Side-chain substitutions in a minibinder against a carboxymuconolactone decarboxylase-like protein

The surface covered by the binder lies mostly near the N-terminus of the target, a bacterial carboxymuconolactone decarboxylase-like domain-containing protein. It comprises helices bearing both charged and nonpolar side chains, together with the loop between them. The binder is a 72-residue minibinder.

Target sequence: MSYDIDEEKMAAGAAIVEKLGLLSKANPSLGDDLRAHTLQALFGTIWTRDGLELQQRSLITLTTLIALNREHELVLHFRGARNLGIDRATIEEVILHVAHYAGWPVAITASGVLDTVWKEMDEEMTQ

Starting binder sequence: MNLSLKEQYSLAKELYEKVGFGSDKESREKYEKEIRKVGLSEEQFRVIIALAEYFHVVNTGGKDPNANFVIV

This is the structural model for those sequences.
């Protein structure tokens, strides 16, 4: 066994993932160790620390993904932010702020992704 | 009933091995029916389902395109 499972951290990570509603297509290229590490370390250990609230962690994550122009991950985390109760106006403030530190093109891209995600989620609620 | 996080993991894994869990409606409903018998809170129920989704992804090597639990 190349990676040690911490059962408590795995379950804690699953709880965070459930709250964020992190759903995506299966990725066949991920190995089992990276899957386990992501669940127990990222979500089960980091996201569960009490030094920041979940919404604060979500905004920090969004800021990083916007600045790095990570569109695919932005889709997932815009959905996560909405599931945590963060409103669109707050996310738009983040995008505006980041434009002045990371550049206008990444902010414009993020704004487009946000619009698409919000429309998709609104449509899901009417069905 | 109120299970610890470690007990939630163990239960999710035990039932996965006994009953199975997949991306199709029938297999999901079968697993959910067994979990509902335990009388857990909705929060704990949802954690166990998220773990079952994780076990399914691992068991299929990430090759089920309909799986719900693939994150980065």
């Amino acid at each position: 066994m190349s990676y040690d499972i911490d059962e408590e951290k795995m379950a804690a990570g699953a709880a965070i993932v459930e709250k964020l509603g992190l759903l995506s297509k299966a990725n066949p290229s991920l190995g089992d160790d990276l899957r386990a590490h992501t669940l127990q370390a990222l979500f089960g250990t980091i996201w569960t620390r009490d030094g920041l609230e979940l919404q604060q962690r979500s905004l920090i994550t969004l800021t990083t993904l916007i600045a790095l122009n990570r569109e695919h991950e932005l889709v997932l985390h815009f959905r996560g932010a909405r599931n945590l109760g963060i409103d669109r106006a707050t996310i738009e403030e983040v995008i505006l702020h980041v434009a002045h530190y990371a550049g206008w093109p990444v902010a414009i891209t993020a704004s487009g992704v946000l619009d698409t995600v919000w429309k998709e989620m609104d449509e899901e609620m009417t069905q | 009933m109120n299970l610890s996080l470690k007990e939630q993991y163990s239960l999710a894994k035990e039932l996965y091995e006994k009953v199975g869990f997949g991306s199709d409606k029938e297999s999901r409903e079968k697993y959910e029916k067994e979990i509902r018998k335990v009388g857990l809170s909705e929060e704990q129920f949802r954690v166990i389902i998220a773990l079952a989704e994780y076990f399914h992804v691992v068991n299929t090597g990430g090759k089920d395109p309909n799986a719900n639990f693939v994150i980065v």

All structures and effects on binding here are computed, not measured, and reflect a prediction model's assessment of the interface. Each step makes one or more substitutions in the incumbent, the best design so far, and is compared with it. Target residues are labelled as such; all others belong to the binder.

The first step, p.Tyr9His + p.Gly62Phe, gives a large predicted loss. In the starting design, Tyr9 of helix 1 rests against target Ile5, Glu7 and Met10, while loop residue Gly62 grazes target Ala26, Asn27, Pro28 and Arg35. The variant cannot be placed reliably on the target. Histidine offers less nonpolar surface and phenylalanine may crowd the loop, so either could be responsible.

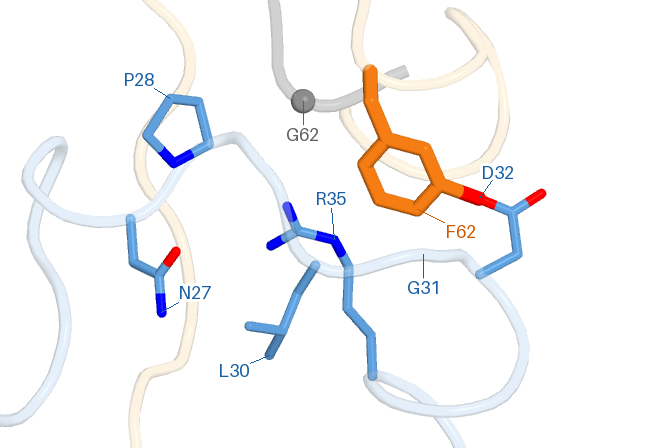
The p.Gly62Phe site with target Asn27, Pro28, Asp32 and Arg35; close-ups show the old side chain in gray, the new one in orange and target residues in blue. The close-ups each come from a single predicted structure, whose polar contacts are dashed; a bond that most other predictions lack is treated as absent in the text.

Next, p.Ser10Arg + p.Arg46Lys makes a better predicted binder. Ser10 in helix 1 hardly reaches target Glu7, whereas the longer, positively charged arginine lies against it and forms a salt bridge. In helix 3, Lys46 meets target Glu18 as arginine did, and Ala50 loses contact with target Ala14. The salt bridge is a plausible cause, although neither substitution is tested alone. Both are carried forward.

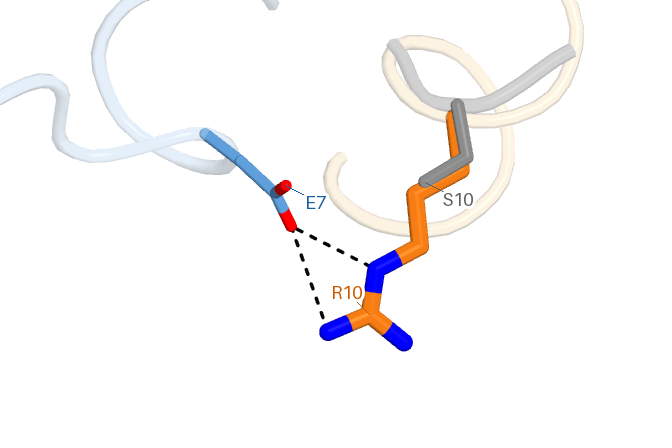
The p.Ser10Arg substitution beside target Glu7.

With p.Gly61Tyr + p.Asp64Val, there is a large predicted loss. Both positions lie in the binder's C-terminal loop, where Gly61 only brushes target Pro28 and Asp64 has no lasting target partner. No dependable bound arrangement emerges for the variant. Such sparse contacts do not explain the result, but replacing a flexible glycine and a polar aspartate may alter the loop's shape.

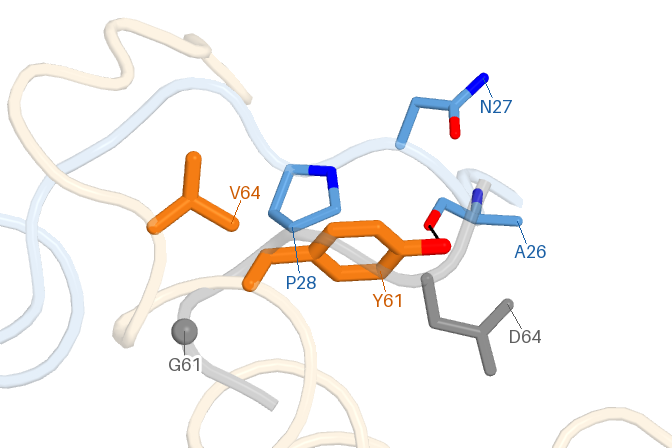
The p.Gly61Tyr + p.Asp64Val pair with target Ala26, Asn27 and Pro28.

The substitution p.Leu5Lys leaves predicted binding essentially unchanged, and the incumbent stays. Lysine at this helix 1 position covers target Glu8, Ala11 and Ala12 just as leucine does. Its hydrocarbon stem probably stands in for leucine, while its charge yields no salt bridge to the nearby glutamate.

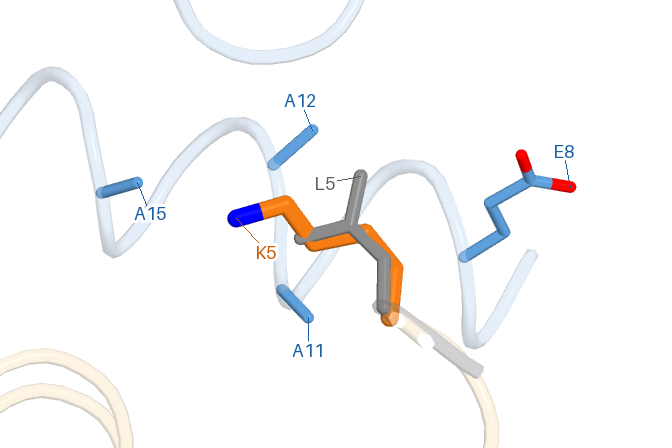
The p.Leu5Lys substitution with target Glu8, Ala11, Ala12 and Ala15.

The pair p.Leu5Asn + p.Ile71Ser brings a predicted gain. Asn5 keeps leucine's partners. In the loop, Ile71 lay against target Thr38; Ser71 instead forms a hydrogen bond between its backbone and that of target Leu22, and also bonds to target Ser24. Elsewhere, Glu53 meets target Leu23, and the backbones of Gly62 and Asn66 bond to target Asn27 and Lys25, respectively. Ala67 gives up its backbone bond to target Ala26, and Phe69 leaves target Leu39. The loop appears to settle differently, though this step cannot apportion the credit. Both substitutions enter the incumbent.

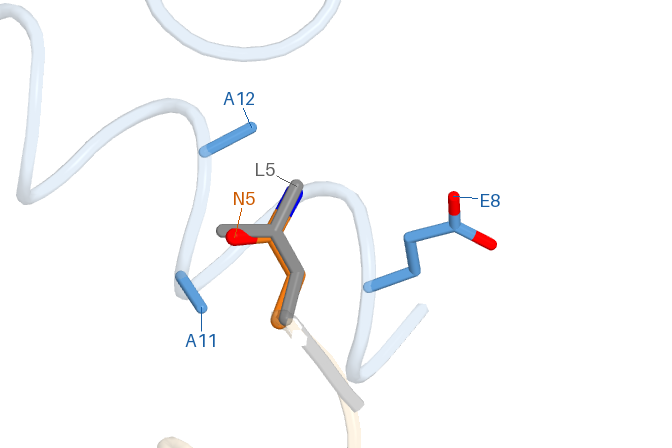
The p.Leu5Asn substitution with target Glu8, Ala11 and Ala12.

Introducing p.Tyr54Glu + p.Gly62Glu produces a much poorer predicted binder. Tyr54 in helix 3 spans target Met10, Arg35, Ala36 and Leu39. Glutamate retains target Leu39 and forms a salt bridge with target Arg35, but loses the rest. Glu62 merely skims target Pro28, without glycine's bond to target Asn27, and the binder shifts position. A charge pair may be poor compensation for a broad aromatic surface, although the loop change could also contribute.

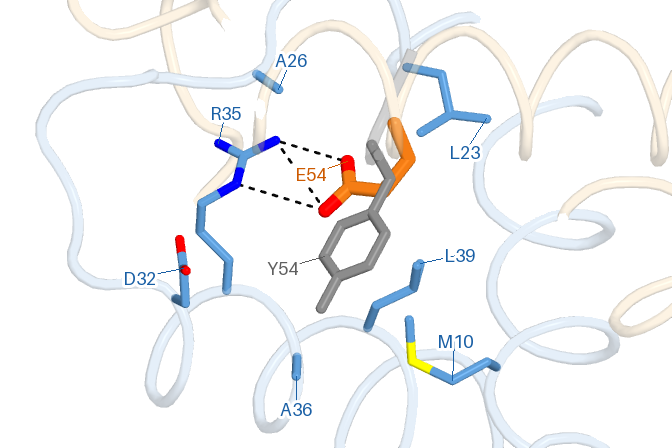
The p.Tyr54Glu substitution among target Met10, Arg35, Ala36 and Leu39.

For p.Ala50Ile, the prediction is about level with the incumbent. Ala50 in helix 3 touches target Glu18, and isoleucine extends this to target Ala14, Val17 and Leu23. Lys46 also gains a salt bridge to target Glu18. However, Gly62, Asn66 and Asn68 lose their hydrogen bonds to the target loop, which may offset the added packing. Alanine is retained.

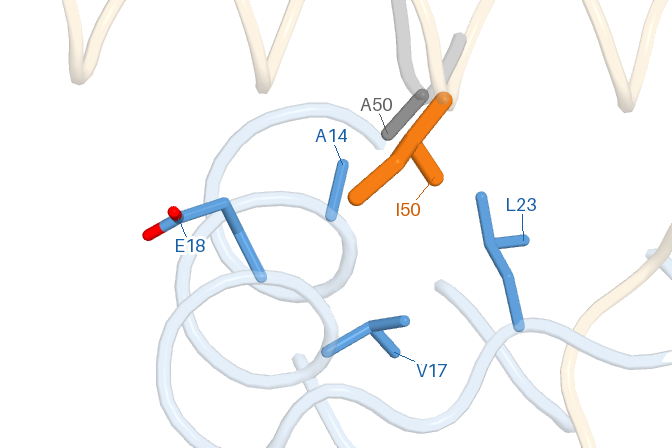
The p.Ala50Ile substitution with target Ala14, Val17, Glu18 and Leu23.

The step p.Asn66His + p.Ser71Asn results in a predicted loss. Asn66 bonded through its backbone to target Lys25, but histidine finds no steady partner. Asn71 preserves serine's bonds and adds one to the backbone of target Lys25. Meanwhile, Gly62 and Asn68 lose their hydrogen bonds and Glu53 leaves target Leu23. The new contacts apparently do not repay the disturbance to the loop.

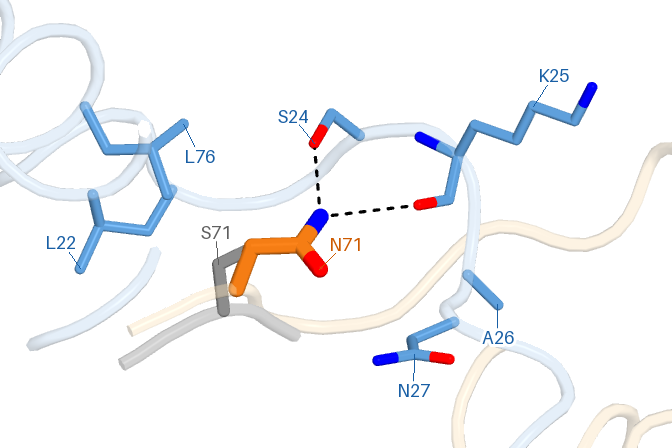
The p.Ser71Asn substitution near target Leu22, Ser24 and Lys25.

Combining p.Glu53Val + p.Asn68Gln gives a poorer predicted binder. Glu53 reaches from helix 3 to target Leu23, a contact the shorter valine does not maintain. In the loop, Gln68 leans on target Ser24 in place of asparagine's hydrogen bond to target Lys25, and the Gly62 and Asn66 bonds also disappear. Side-chain length may matter at either site.

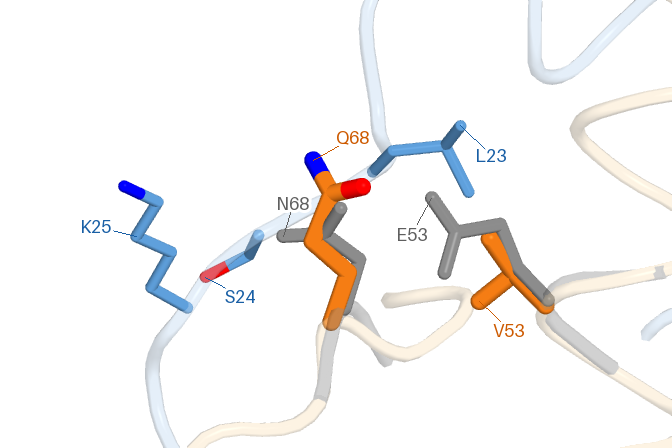
The p.Glu53Val + p.Asn68Gln pair with target Leu23, Ser24 and Lys25.

On its own, p.Asn5Leu causes a predicted loss, so Asn5 stays. Both side chains touch target Glu8, Ala11 and Ala12, and the local contacts therefore offer no explanation. The modelled differences lie elsewhere: among them, Ala67 regains its bond to target Ala26, while the Glu53, Gly62 and Asn66 contacts are lost.

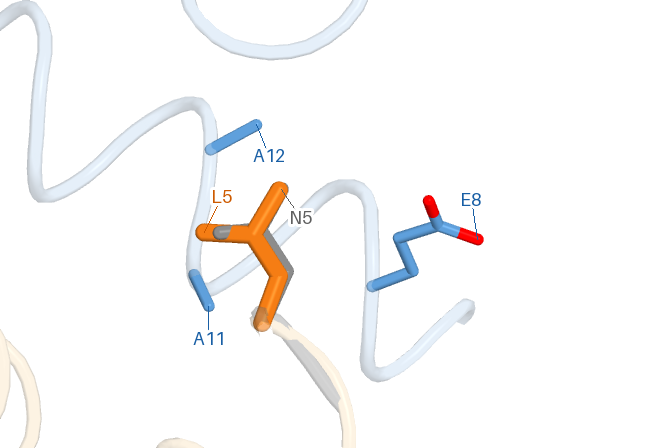
The p.Asn5Leu substitution with target Glu8, Ala11 and Ala12.

The substitution p.Val70Ile yields a predicted gain. Val70 in the loop contacts target Val17 and Phe43. Isoleucine keeps target Val17 and exchanges the phenylalanine contact for target Leu23 and Leu39. Its extra carbon probably fills this nonpolar patch more fully, outweighing the loss of the hydrogen bond from Ser71 to target Ser24. Ile70 joins the incumbent.

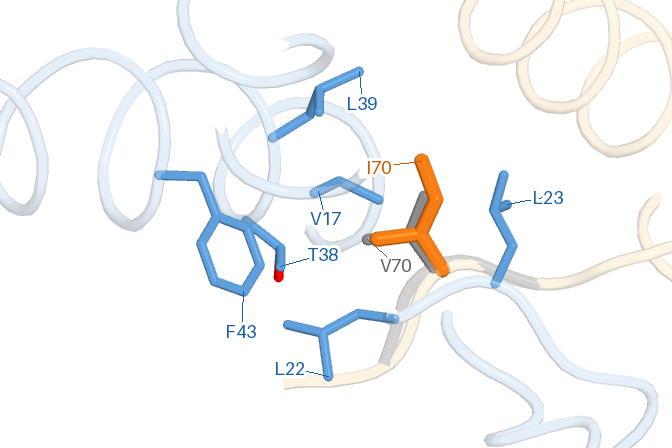
The p.Val70Ile substitution among target Val17, Leu23, Leu39 and Phe43.

At the same position, p.Ile70Ala makes a poorer predicted binder. Alanine still touches target Val17 but no longer reaches target Leu23 or Leu39, and the Gly62 and Asn66 hydrogen bonds are lost. Both smaller residues thus trail isoleucine, suggesting that this site rewards nonpolar bulk over the range tried.

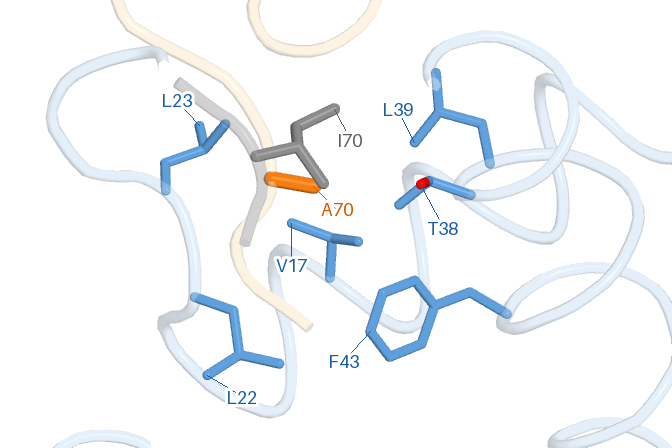
The p.Ile70Ala substitution among target Val17, Leu23, Leu39 and Phe43.

With p.Glu43Ala + p.Phe69Leu, the design is a far poorer predicted binder. Glu43 in helix 3 has only a glancing contact with target Lys19, which alanine lacks. Phe69 lies along target Lys25, Ala26, Asn27 and Pro28. Leucine keeps the backbone bond to target Ser24 but covers only target Asn27 and Pro28, and the Gly62 and Asn66 bonds vanish. Removal of the ring seems the likelier cause, although it is not isolated.

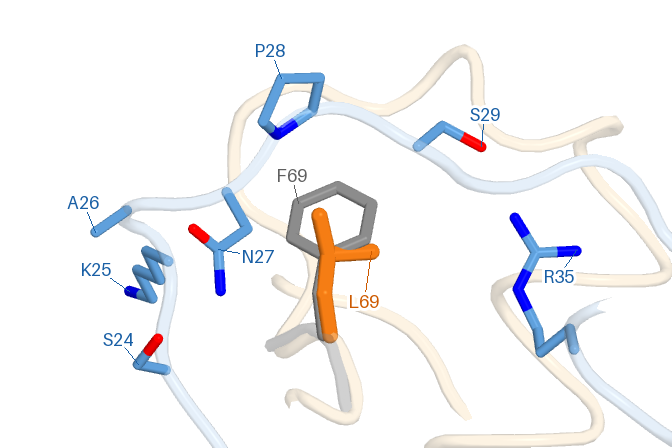
The p.Phe69Leu substitution alongside target Ser24, Lys25, Ala26, Asn27 and Pro28.

The pair p.Asn5Leu + p.Tyr54Phe makes no appreciable difference to predicted binding and is not adopted. Leu5 has the same partners as asparagine, and Phe54 retains tyrosine's contacts with target Met10, Arg35, Ala36 and Leu39. This suggests that the ring matters more than its hydroxyl, provided the two substitutions are not cancelling each other.

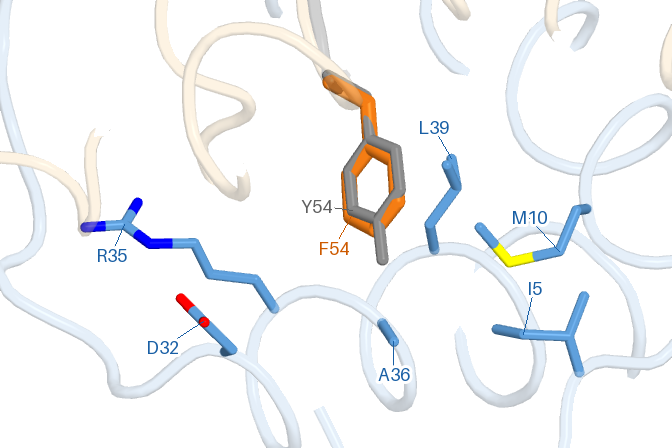
The p.Tyr54Phe substitution among target Met10, Arg35, Ala36 and Leu39.

Applied alone to the incumbent that now carries Ile70, p.Asn5Leu is predicted to be roughly neutral, and Asn5 remains. Contacts with target Glu8, Ala11 and Ala12 are again unchanged. The earlier advantage of asparagine therefore does not hold in every background. This result also supports the inference that the Tyr54 hydroxyl is dispensable.

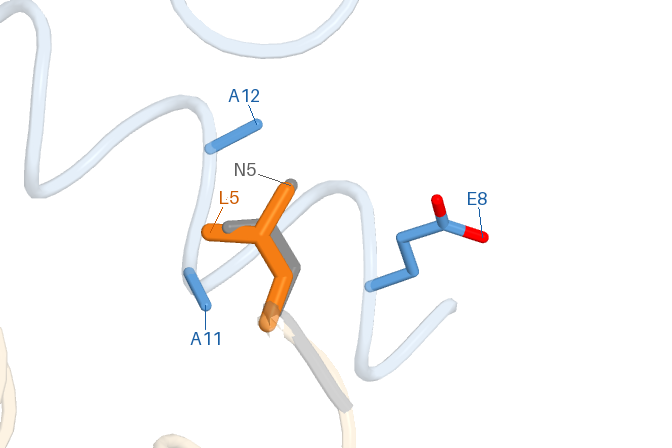
The p.Asn5Leu substitution beside target Glu8, Ala11 and Ala12.

The step p.Val47Ala + p.Tyr54Glu leads to a large predicted loss. In helix 3, Ala47 maintains valine's contact with target Ala15. Glu54 again pairs with target Arg35 but gives up target Met10 and Ala36, and the loop loses hydrogen bonds to target Lys25 and Asn27. Both variants containing Glu54 fare badly, which points to the missing ring, though each carries a second substitution.

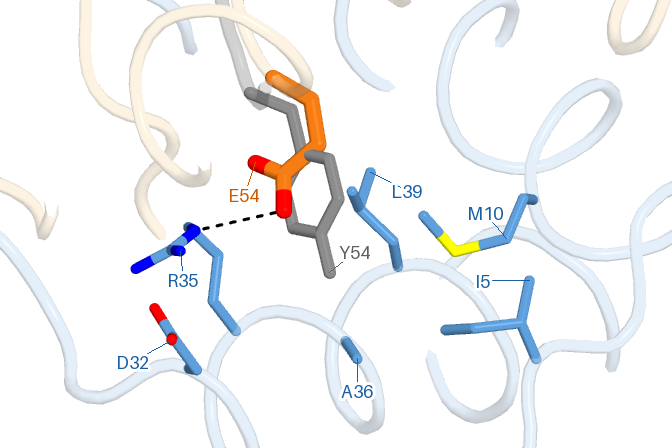
The p.Tyr54Glu substitution with target Met10, Arg35, Ala36 and Leu39.

The loop substitution p.Ala67Trp gives a much poorer predicted binder. Alanine only grazes target Ser24 and Lys25, and tryptophan sits just as lightly on target Lys25 and Ala26. Around it, Gly62 and Asn66 lose their hydrogen bonds and Asn68 parts from target Leu23. The bulky indole probably distorts the loop without finding a surface of its own.

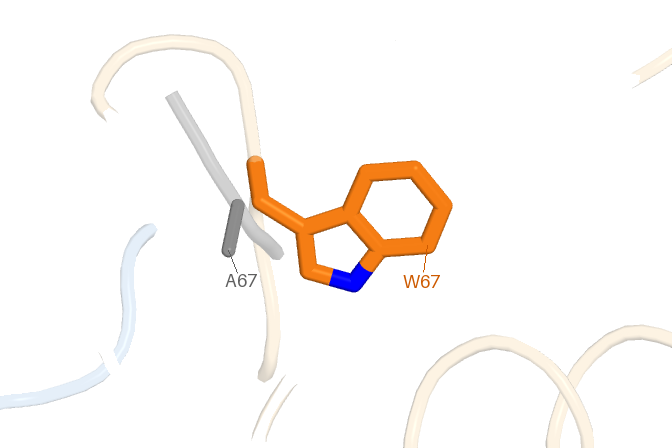
The p.Ala67Trp substitution, with no target residue near enough to be drawn.

The best design overall carries p.Leu5Asn + p.Ser10Arg + p.Arg46Lys + p.Val70Ile + p.Ile71Ser. It is a far better predicted binder than the starting design, and its interface is modelled with confidence.

Its sequence is: MNLSNKEQYRLAKELYEKVGFGSDKESREKYEKEIRKVGLSEEQFKVIIALAEYFHVVNTGGKDPNANFISV

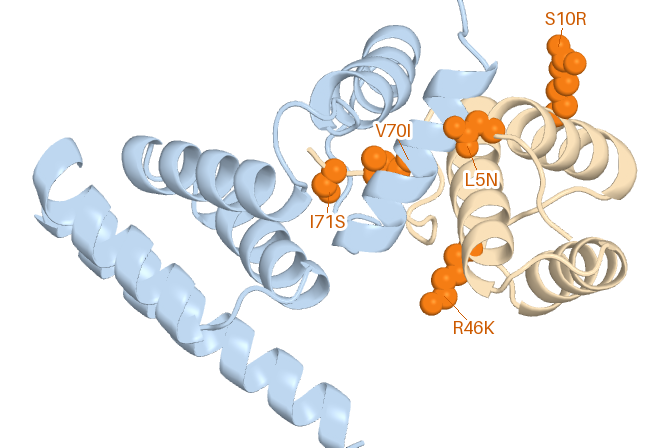
The whole final complex, with the target in pale blue, the binder in pale orange and side chains that differ from the start as orange spheres.

The predictions favor a binder that lays two helices on the target's helical surface and runs a loop along target Leu22 to Pro28. In helix 1, the favored design has Tyr9 against target Ile5 and Met10 and a positive Arg10 opposite target Glu7, though neither position was varied alone. Position 5 is fairly tolerant, with asparagine preferred to leucine in only one background. In helix 3, position 54 appears to need an aromatic ring, tyrosine or phenylalanine, across target Met10, Arg35, Ala36 and Leu39, whereas extra bulk at position 50 brings no net benefit.

In the loop, the clearest preference is for isoleucine over smaller side chains at position 70, against target Val17, Leu23 and Leu39. Paired substitutions also suggest an aromatic residue at 69 and a small polar one at 71. The predictions argue against tryptophan at 67 and, less directly, against replacing the glycines at 61 and 62 or trading the ring at 54 for a salt bridge. They give no reward to added contacts that come at the expense of the loop's hydrogen bonds to target Lys25 and Asn27.